# Mutating an antibody Fv against an EthD domain-containing protein

The target, an EthD domain-containing protein: MASSSSEGAYVTVSYPRTSTLEFNTDYYVNNHLAIVDKHWRQFGLKGWTVVHFPEGDASGQHTQAILHFDNVQQFEKAMAANIPEVMEDLKNYSNELPVRWYGKVLGRSG

The starting Fv (heavy chain H: and light chain L:, each numbered sequentially, with target residues left unprefixed): VH: QVQLQESGPGLVKPSQTLSLTCSFSGFSISDPFTQAGWIRQPSGKGLEWLAHINDLGSISYNPSLKSRLTISKDTSKNQVSLKITSVTAADTAVYFCAHLRKPGKRKEYWGQGTLVTVSS VL: DIQMTQSTSSLSASVGDRVTITCRASQSINKVLNWYQQKPGKAVKLLIYYASRLQSGVPSRFSGSGSGTDYTLTISSLQQEDFATYFCQQNLEVPYTFGQGTKLEIK

Predicted structure:
Amino acid sequence: MASSSSEGAYVTVSYPRTSTLEFNTDYYVNNHLAIVDKHWRQFGLKGWTVVHFPEGDASGQHTQAILHFDNVQQFEKAMAANIPEVMEDLKNYSNELPVRWYGKVLGRSG
Amino acid sequence: QVQLQESGPGLVKPSQTLSLTCSFSGFSISDPFTQAGWIRQPSGKGLEWLAHINDLGSISYNPSLKSRLTISKDTSKNQVSLKITSVTAADTAVYFCAHLRKPGKRKEYWGQGTLVTVSS
Amino acid sequence: DIQMTQSTSSLSASVGDRVTITCRASQSINKVLNWYQQKPGKAVKLLIYYASRLQSGVPSRFSGSGSGTDYTLTISSLQQEDFATYFCQQNLEVPYTFGQGTKLEIK
Repeated sequence: MASSSSEGAYVTVSYPRTSTLEFNTDYYVNNHLAIVDKHWRQFGLKGWTVVHFPEGDASGQHTQAILHFDNVQQFEKAMAANIPEVMEDLKNYSNELPVRWYGKVLGRSG
Repeated sequence: QVQLQESGPGLVKPSQTLSLTCSFSGFSISDPFTQAGWIRQPSGKGLEWLAHINDLGSISYNPSLKSRLTISKDTSKNQVSLKITSVTAADTAVYFCAHLRKPGKRKEYWGQGTLVTVSS
Repeated sequence: DIQMTQSTSSLSASVGDRVTITCRASQSINKVLNWYQQKPGKAVKLLIYYASRLQSGVPSRFSGSGSGTDYTLTISSLQQEDFATYFCQQNLEVPYTFGQGTKLEIK
């Protein structure tokens, strides 16, 4: 699979708002994403955005990260590398697992 | 208890398609952050990674074999399958499936393997 | 492709010995390396991931080290059950290649 695809990929990592969720948003943004950025830059991670959803909104989500990769194959390599500082950090900010999905970038402004 | 069991034809004739199935128990292949894959080992030789598929449905193949490989999953049966087209004697090997990890804890399980012989 | 070389194909040792198995990558793999144990008739077992992290349930006599291109697996005091074939594997780039293996035999 060639890495010459220049379209980019967005990977969404979303934490549903459940009655039992305990989520440390400050740690997630300031610590976890810094760890992710440090270790996944080698796999074409270009940036990330984290958003928080207000209680009661229609999405049913609490917090969501959007990760920007050069392509889907680079995200797959990042996951396959299984870097423990990234993969084992979840316990430090969330008691529940996220849901995930990804998409190929077809266009963006800027 | 996590268990993986490979199932295959044993004997396949050259030029035919080799089909393998891995059945999982003790977890779901749809669980978040799961990845399942196939590795083979020709007699007396090293291990060769073939393919993997994750919970999101994303697939990676060994580039040297990509044109002949198809990995798929059947979540209703909790199974992952591999097909290799146009087999030759070079495809004779023990074929292993592996479940590579869970989120938060590194756990990796392999099956005991199934021998496939390609012979006229 | 990243090639993984285990320069020693076979190694003889006695129970109680300290054993070191080496693995060299054809290019830097930034510690993205696993060690596996294979015994005939048994499922392959992950021992070490990310060069030095012990898999849950693996005895502490196993350890891994290395960086860049050079990696080692060490068994500090060899036990009867440790006689097996050991493989390294890089997980940095597709295809995820294995070393050819080092068979550890009773002396």

Every structure and binding outcome here is a computer prediction, not a measurement.

## 1. H:Ser60

H:Ser60 only grazes the target's Glu76. Would asparagine in its place tighten or loosen the predicted grip?

Loosen it greatly, so the starting design remains the parent. Asparagine makes no steady contact, and links to Phe75, Tyr102 and Glu85 vanish elsewhere. The faint original contact does not explain so large a drop.

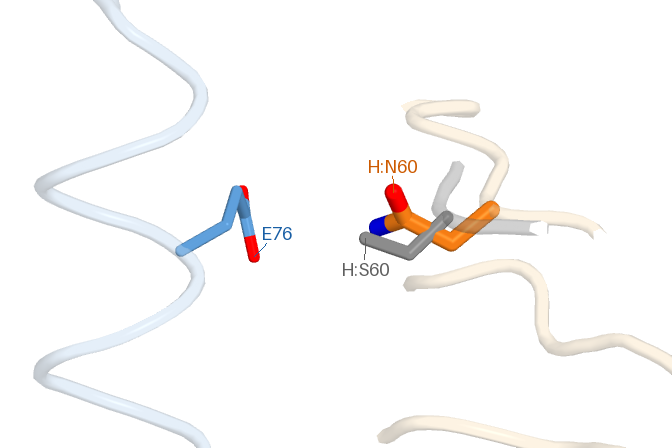
Asparagine (orange) in place of H:Ser60 (gray), with the target's Glu76 (blue). In every panel, a dashed line is a polar contact in that particular model; some don't hold up in repeat predictions, and the text doesn't count them.

## 2. H:Arg101

H:Arg101 has no steady target contact. Does tryptophan in its place strengthen the modelled hold?

No, predicted binding stays roughly level, and the parent is kept. Tryptophan lies against Leu97, and H:Gly104 gains a backbone hydrogen bond with Met87. Lost contacts with Phe75, Tyr102 and Glu85 may offset these gains.

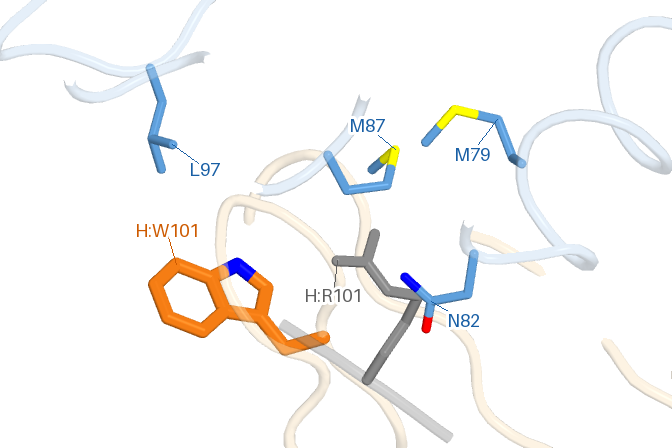
Tryptophan in place of H:Arg101, with target Met79, Asn82, Met87 and Leu97.

## 3. L:Asn91

L:Asn91 brushes the target's Ala80 and Ala81. Any binding benefit from glycine in its place?

No predicted benefit or harm, so the parent stays. Glycine still skims Ala81. The backbone bond to Met87 appears, perhaps balancing lost contacts with Ala80, Glu85 and Tyr102.

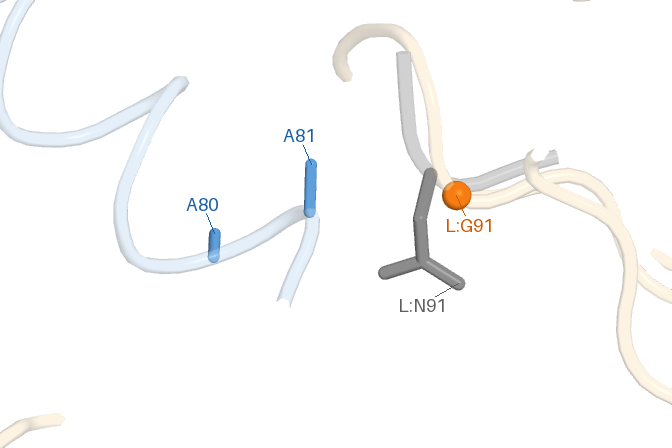
Glycine in place of L:Asn91, with target Ala80 and Ala81.

## 4. L:Tyr50 and L:Asn91

L:Tyr50 rests on the target's Ile83 and Pro84, while L:Asn91 brushes Ala80 and Ala81. I'm considering histidine in place of L:Tyr50 and tyrosine in place of L:Asn91. Should this variant bind better or worse than the parent?

Far worse, by prediction, and it is dropped. No reliable bound structure emerges, so contacts cannot explain the loss, and neither mutation can be singled out.

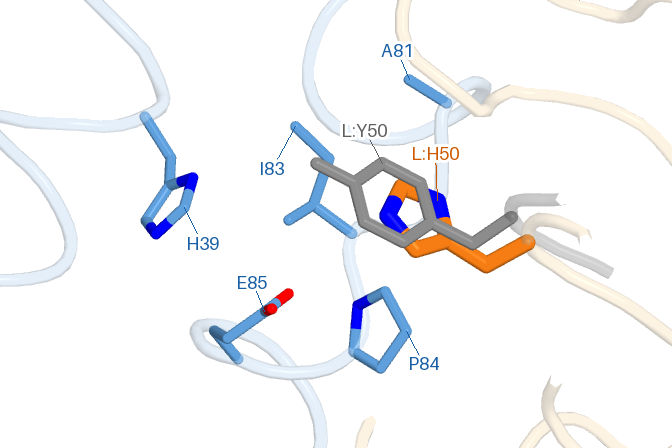
Histidine in place of L:Tyr50, with target His39, Ile83 and Pro84.

## 5. H:Ser58 and L:Val32

H:Ser58 in CDR-H2 hydrogen-bonds to the target's Glu76 and Tyr102, and L:Val32 in CDR-L1 touches Ala81. Would tyrosine in place of H:Ser58 and isoleucine in place of L:Val32 tighten or loosen the grip?

Tighten it, the prediction says, and this becomes the parent. Tyrosine trades serine's hydrogen bonds for packing along Val72, Gln73 and Glu76, while isoleucine stays on Ala81. Bonds to the Met87 and Ala80 backbones appear elsewhere. Broader coverage of the helix may help, though neither mutation is tested alone.

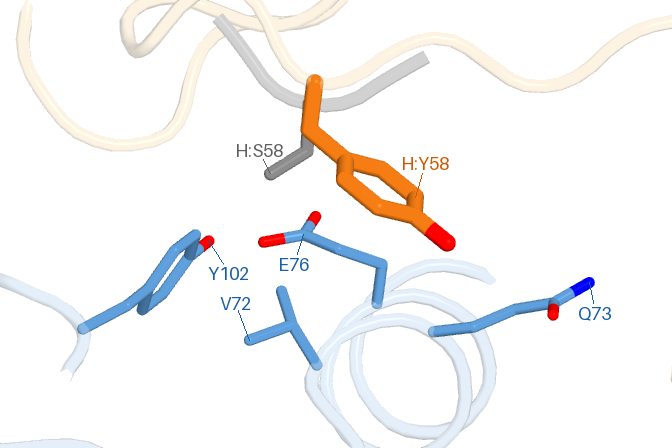
Tyrosine in place of H:Ser58, with target Val72, Gln73, Glu76 and Tyr102.

## 6. H:Arg106

H:Arg106 in CDR-H3 leans on Asn82 in a target loop. Does tyrosine in its place strengthen the hold?

Yes, predicted binding strengthens, and the mutation is carried forward. Tyrosine also meets Asn82, while L:Asn91 loses its bond to Ala80. A flat, neutral ring may suit Asn82's amide better, but the contacts show no clear cause.

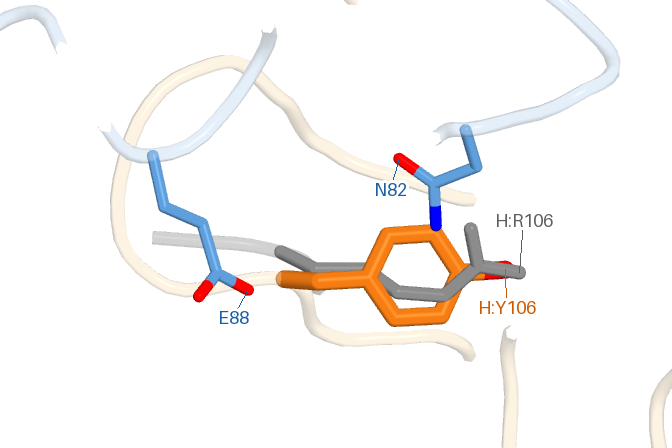
Tyrosine in place of H:Arg106, with target Asn82 and Glu88.

## 7. H:Phe33 and H:Gly104

H:Phe33 nestles among the target's Met79, Leu97, Pro98 and Arg100, and H:Gly104 shares a backbone bond with Met87. Any benefit from asparagine in place of H:Phe33 and tyrosine in place of H:Gly104?

None. The pair is a predicted liability and is discarded. Asparagine only hydrogen-bonds to Arg100, while tyrosine reaches Leu90, Lys91 and Leu97 without the backbone bond. Lost hydrophobic packing in CDR-H1 may matter, though either mutation could be responsible.

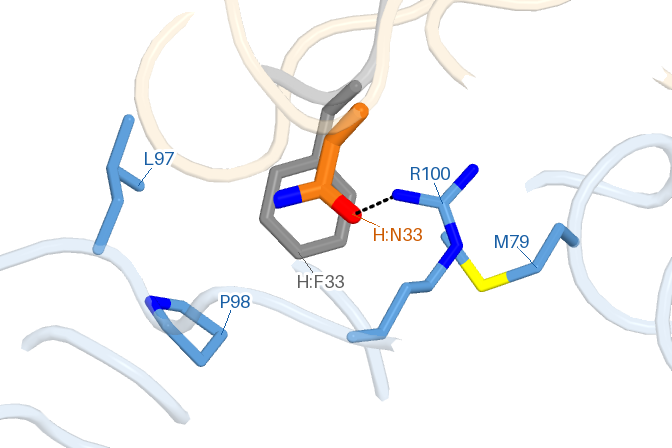
Asparagine in place of H:Phe33, with target Met79, Leu97, Pro98 and Arg100.

## 8. H:Pro103 and H:Gly104

H:Pro103 sits on the target's Leu97, and H:Gly104 bonds to Met87's backbone. If I order alanine in place of H:Pro103 and methionine in place of H:Gly104, should I expect better or worse binding?

Neither; the prediction is about the same, and the parent stands. Alanine scarcely reaches the target, while methionine gives up the backbone bond but covers Leu90 and Leu97. One position probably supplies the hydrophobic contact the other loses.

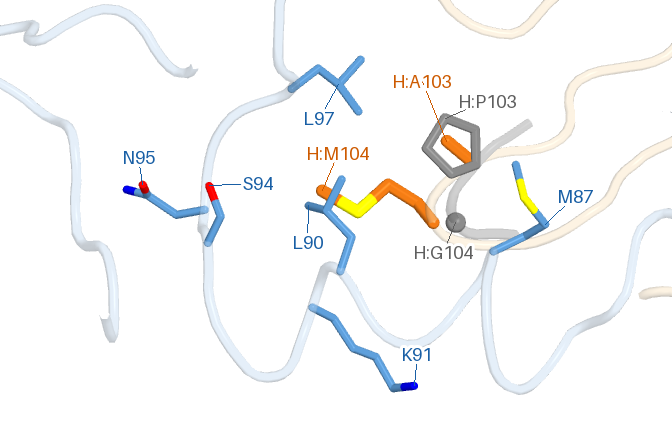
Alanine in place of H:Pro103 and methionine in place of H:Gly104, with target Met87, Leu90 and Leu97.

## 9. L:Tyr50

L:Tyr50 in CDR-L2 lies against the target's Ile83 and Pro84. Would leucine in its place tighten or loosen the grip?

Loosen it sharply, as computed, so tyrosine stays. The variant cannot be placed reliably on the target. Aromatic rings stack well on proline, which a branched side chain may fail to reproduce.

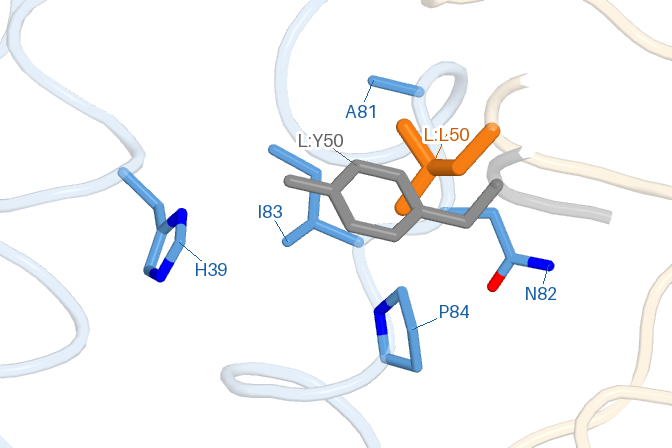
Leucine in place of L:Tyr50, with target Asn82, Ile83 and Pro84.

## 10. H:Gln35 and H:Pro103

H:Gln35 grazes the target's Glu76, and H:Pro103 rests on Leu97. Any benefit from glycine in place of H:Gln35 and isoleucine in place of H:Pro103?

Yes, a predicted benefit, and both enter the parent. Glycine makes no steady contact, isoleucine spans Leu90 and Leu97, and L:Asn91 regains its bond to Ala80. Fuller coverage of the leucines is a plausible reason, but glycine's contribution cannot be separated.

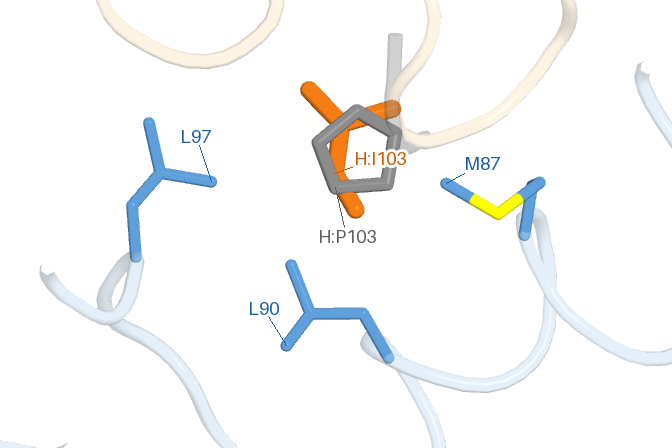
Isoleucine in place of H:Pro103, with target Met87, Leu90 and Leu97.

## 11. H:Phe33 and H:Lys102

H:Phe33 contacts the target's Met79, Pro98 and Arg100, and H:Lys102 also meets Met79. Does tyrosine in place of H:Phe33, with serine in place of H:Lys102, strengthen the hold?

No, modelled binding stays roughly where it was, and neither is kept. Tyrosine adds Met87 and Leu97 to the ring's contacts, while serine only skims the target. Gain and loss may cancel.

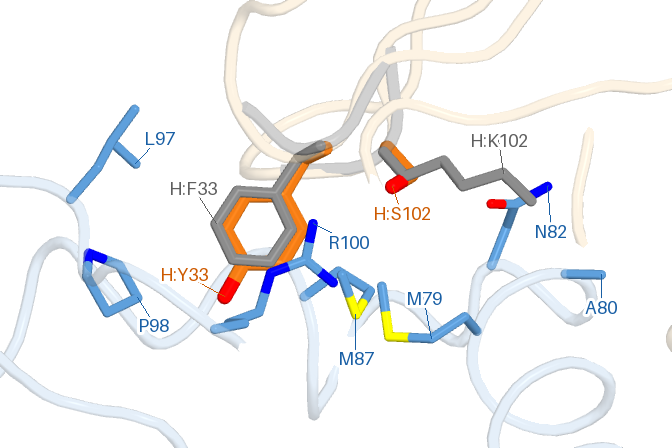
Tyrosine in place of H:Phe33 and serine in place of H:Lys102, with target Met79, Met87, Leu97 and Arg100.

## 12. H:Phe33

H:Phe33 lies against the target's Met79, Pro98 and Arg100. I'm weighing an order for leucine in its place. Should it bind better or worse?

Neither; predicted binding is similar, so phenylalanine remains. Leucine keeps only Arg100, and CDR-H3 loses contacts with Leu90 and Met87. New hydrogen bonds from H:Lys102 to Asn82 and the Met79 backbone may compensate.

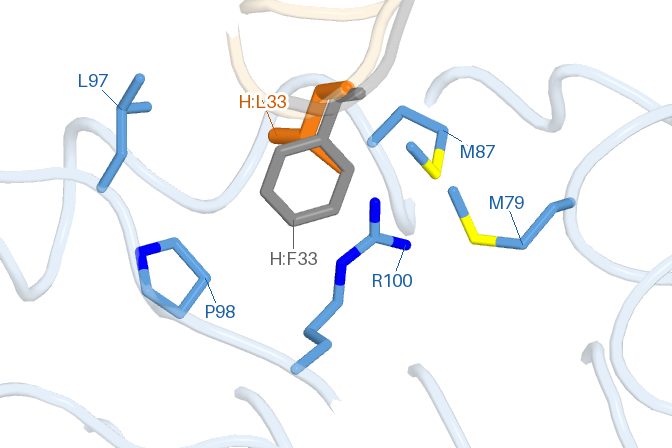
Leucine in place of H:Phe33, with target Met79, Pro98 and Arg100.

## 13. L:Tyr49

The framework residue L:Tyr49 hydrogen-bonds to the target's Glu88. Would phenylalanine in its place tighten or loosen the predicted grip?

Likely neither, and the parent is unchanged. The bond goes with the hydroxyl, but the ring settles on Pro84, suggesting that this bond is dispensable.

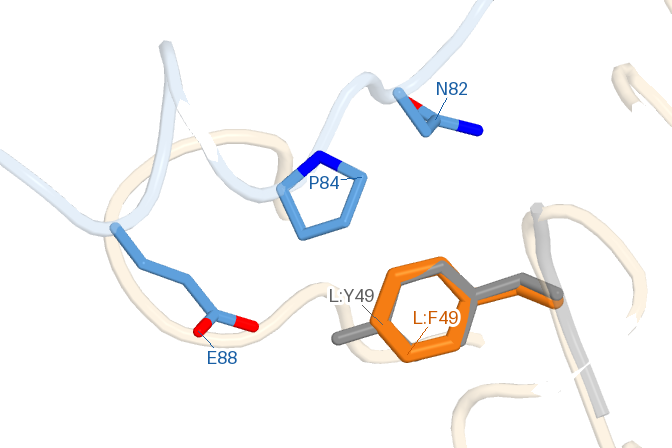
Phenylalanine in place of L:Tyr49, with target Asn82, Pro84 and Glu88.

## 14. H:Asn54 and L:Tyr50

H:Asn54 hydrogen-bonds to the target's Glu76, and L:Tyr50 covers Ile83 and Pro84. Does serine in place of H:Asn54, with leucine in place of L:Tyr50, strengthen the hold?

No, predicted binding gets far weaker, and the pair is dropped. Serine merely brushes Glu76, and leucine keeps Pro84 but loses Ile83. Leucine alone does comparable harm in variant 9, so it may account for this result.

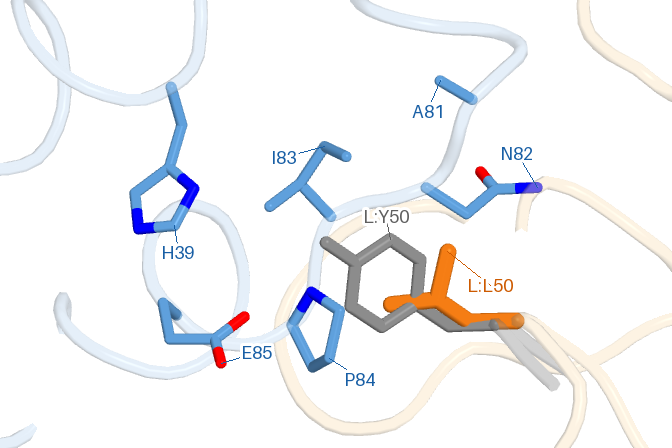
Leucine in place of L:Tyr50, with target Ile83, Pro84 and Glu85.

## 15. H:Tyr106 and L:Arg53

H:Tyr106 leans on the target's Asn82, while L:Arg53 touches Pro84 and forms salt bridges with Glu85 and Glu88. Any benefit from threonine in place of H:Tyr106 and isoleucine in place of L:Arg53?

None; it is a computed liability, so the parent stays. Threonine hydrogen-bonds to Asn82, but isoleucine hardly reaches Pro84 and cannot pair with the glutamates. The lost salt bridges are a likely cause, though removing the tyrosine may also hurt.

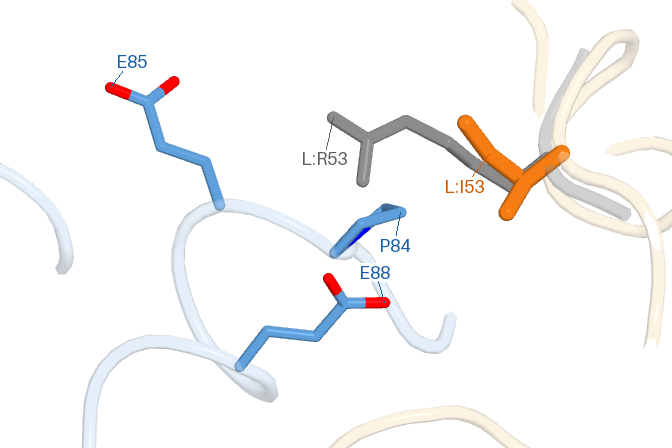
Isoleucine in place of L:Arg53, with target Pro84, Glu85 and Glu88.

## 16. L:Tyr49 and L:Glu93

L:Tyr49 bonds to the target's Glu88, and L:Glu93 grazes Lys77. Suppose I order leucine in place of L:Tyr49 and arginine in place of L:Glu93. Better or worse than the parent?

Worse; expected binding drops, and neither is kept. Leucine touches Asn82 and Pro84, while arginine finds no steady partner. Since variant 13 tolerates losing the Glu88 bond, the missing ring or a positive charge near Lys77 seems the likelier cause.

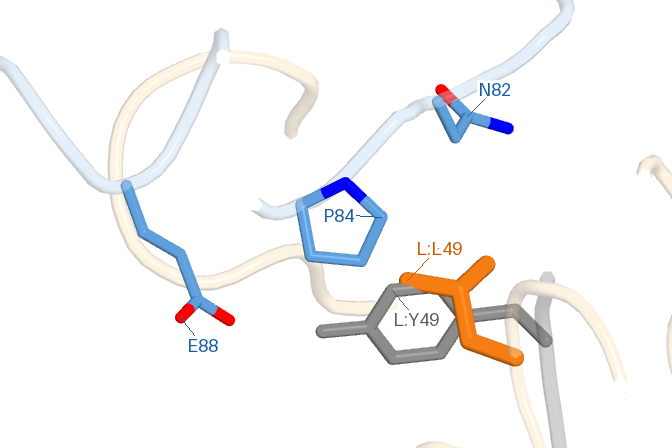
Leucine in place of L:Tyr49, with target Asn82, Pro84 and Glu88.

## 17. L:Tyr50

L:Tyr50 rests on the target's Ile83 and Pro84. Would isoleucine in its place tighten or loosen the grip?

Loosen it greatly, by prediction, so tyrosine is retained. Isoleucine contacts Asn82, Ile83 and Pro84, yet H:Ile103 leaves Leu97 and L:Asn91 loses its Ala80 bond. Hydrophobic contact alone appears insufficient; tyrosine's shape may help seat the whole Fv.

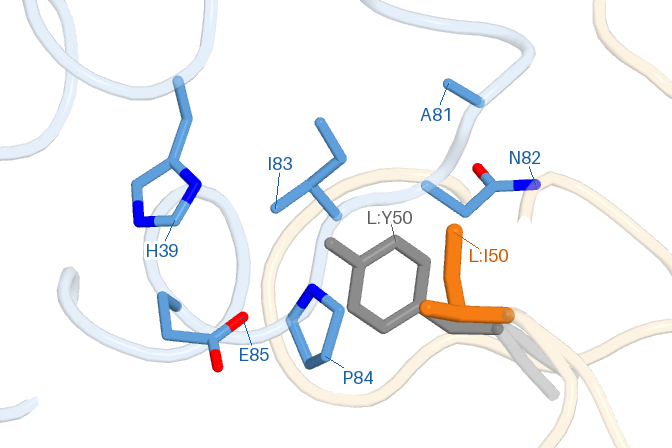
Isoleucine in place of L:Tyr50, with target Asn82, Ile83 and Pro84.

## Which design comes out best?

Variant 10 does, with far better predicted binding than the start. It carries the new residues H:Gly35, H:Tyr58, H:Ile103, H:Tyr106 and L:Ile32.

Its sequence: VH: QVQLQESGPGLVKPSQTLSLTCSFSGFSISDPFTGAGWIRQPSGKGLEWLAHINDLGYISYNPSLKSRLTISKDTSKNQVSLKITSVTAADTAVYFCAHLRKIGKYKEYWGQGTLVTVSS VL: DIQMTQSTSSLSASVGDRVTITCRASQSINKILNWYQQKPGKAVKLLIYYASRLQSGVPSRFSGSGSGTDYTLTISSLQQEDFATYFCQQNLEVPYTFGQGTKLEIK

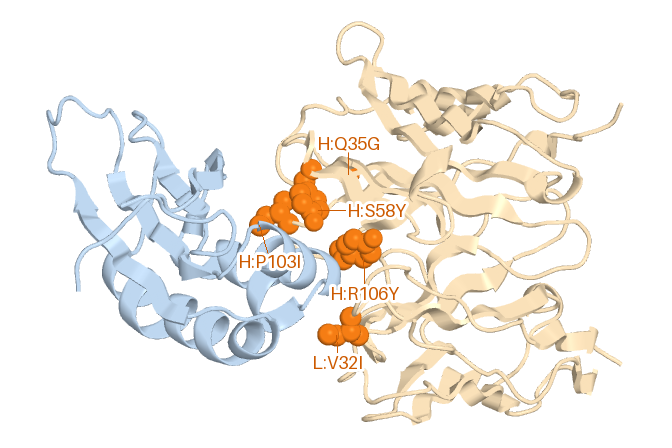
The final complex, with the target pale blue, the binder pale orange and the mutated side chains as orange spheres.

## What does this target want from a binder?

The predictions most clearly favor tyrosine at L:50, against the target's Ile83 and Pro84. Nearby, they favor tyrosine over arginine at H:106, on Asn82. Paired mutations suggest, less firmly, an aromatic ring at L:49 and a positive side chain at L:53 for Glu85 and Glu88.

They also lean toward hydrophobic coverage of Leu90 and Leu97 from H:103, and toward tyrosine at H:58 along the Val72 to Glu76 helix, together with isoleucine at L:32. H:33, beside Arg100, accepts an aromatic residue or leucine. The final model keeps a salt bridge from H:Asp55 to Arg100, whose importance is untested.

The predictions argue most strongly against leucine or isoleucine at L:50. Histidine there, asparagine at H:33, isoleucine at L:53 and arginine at L:93 also warrant caution, although each fares poorly only in tests that include a second mutation.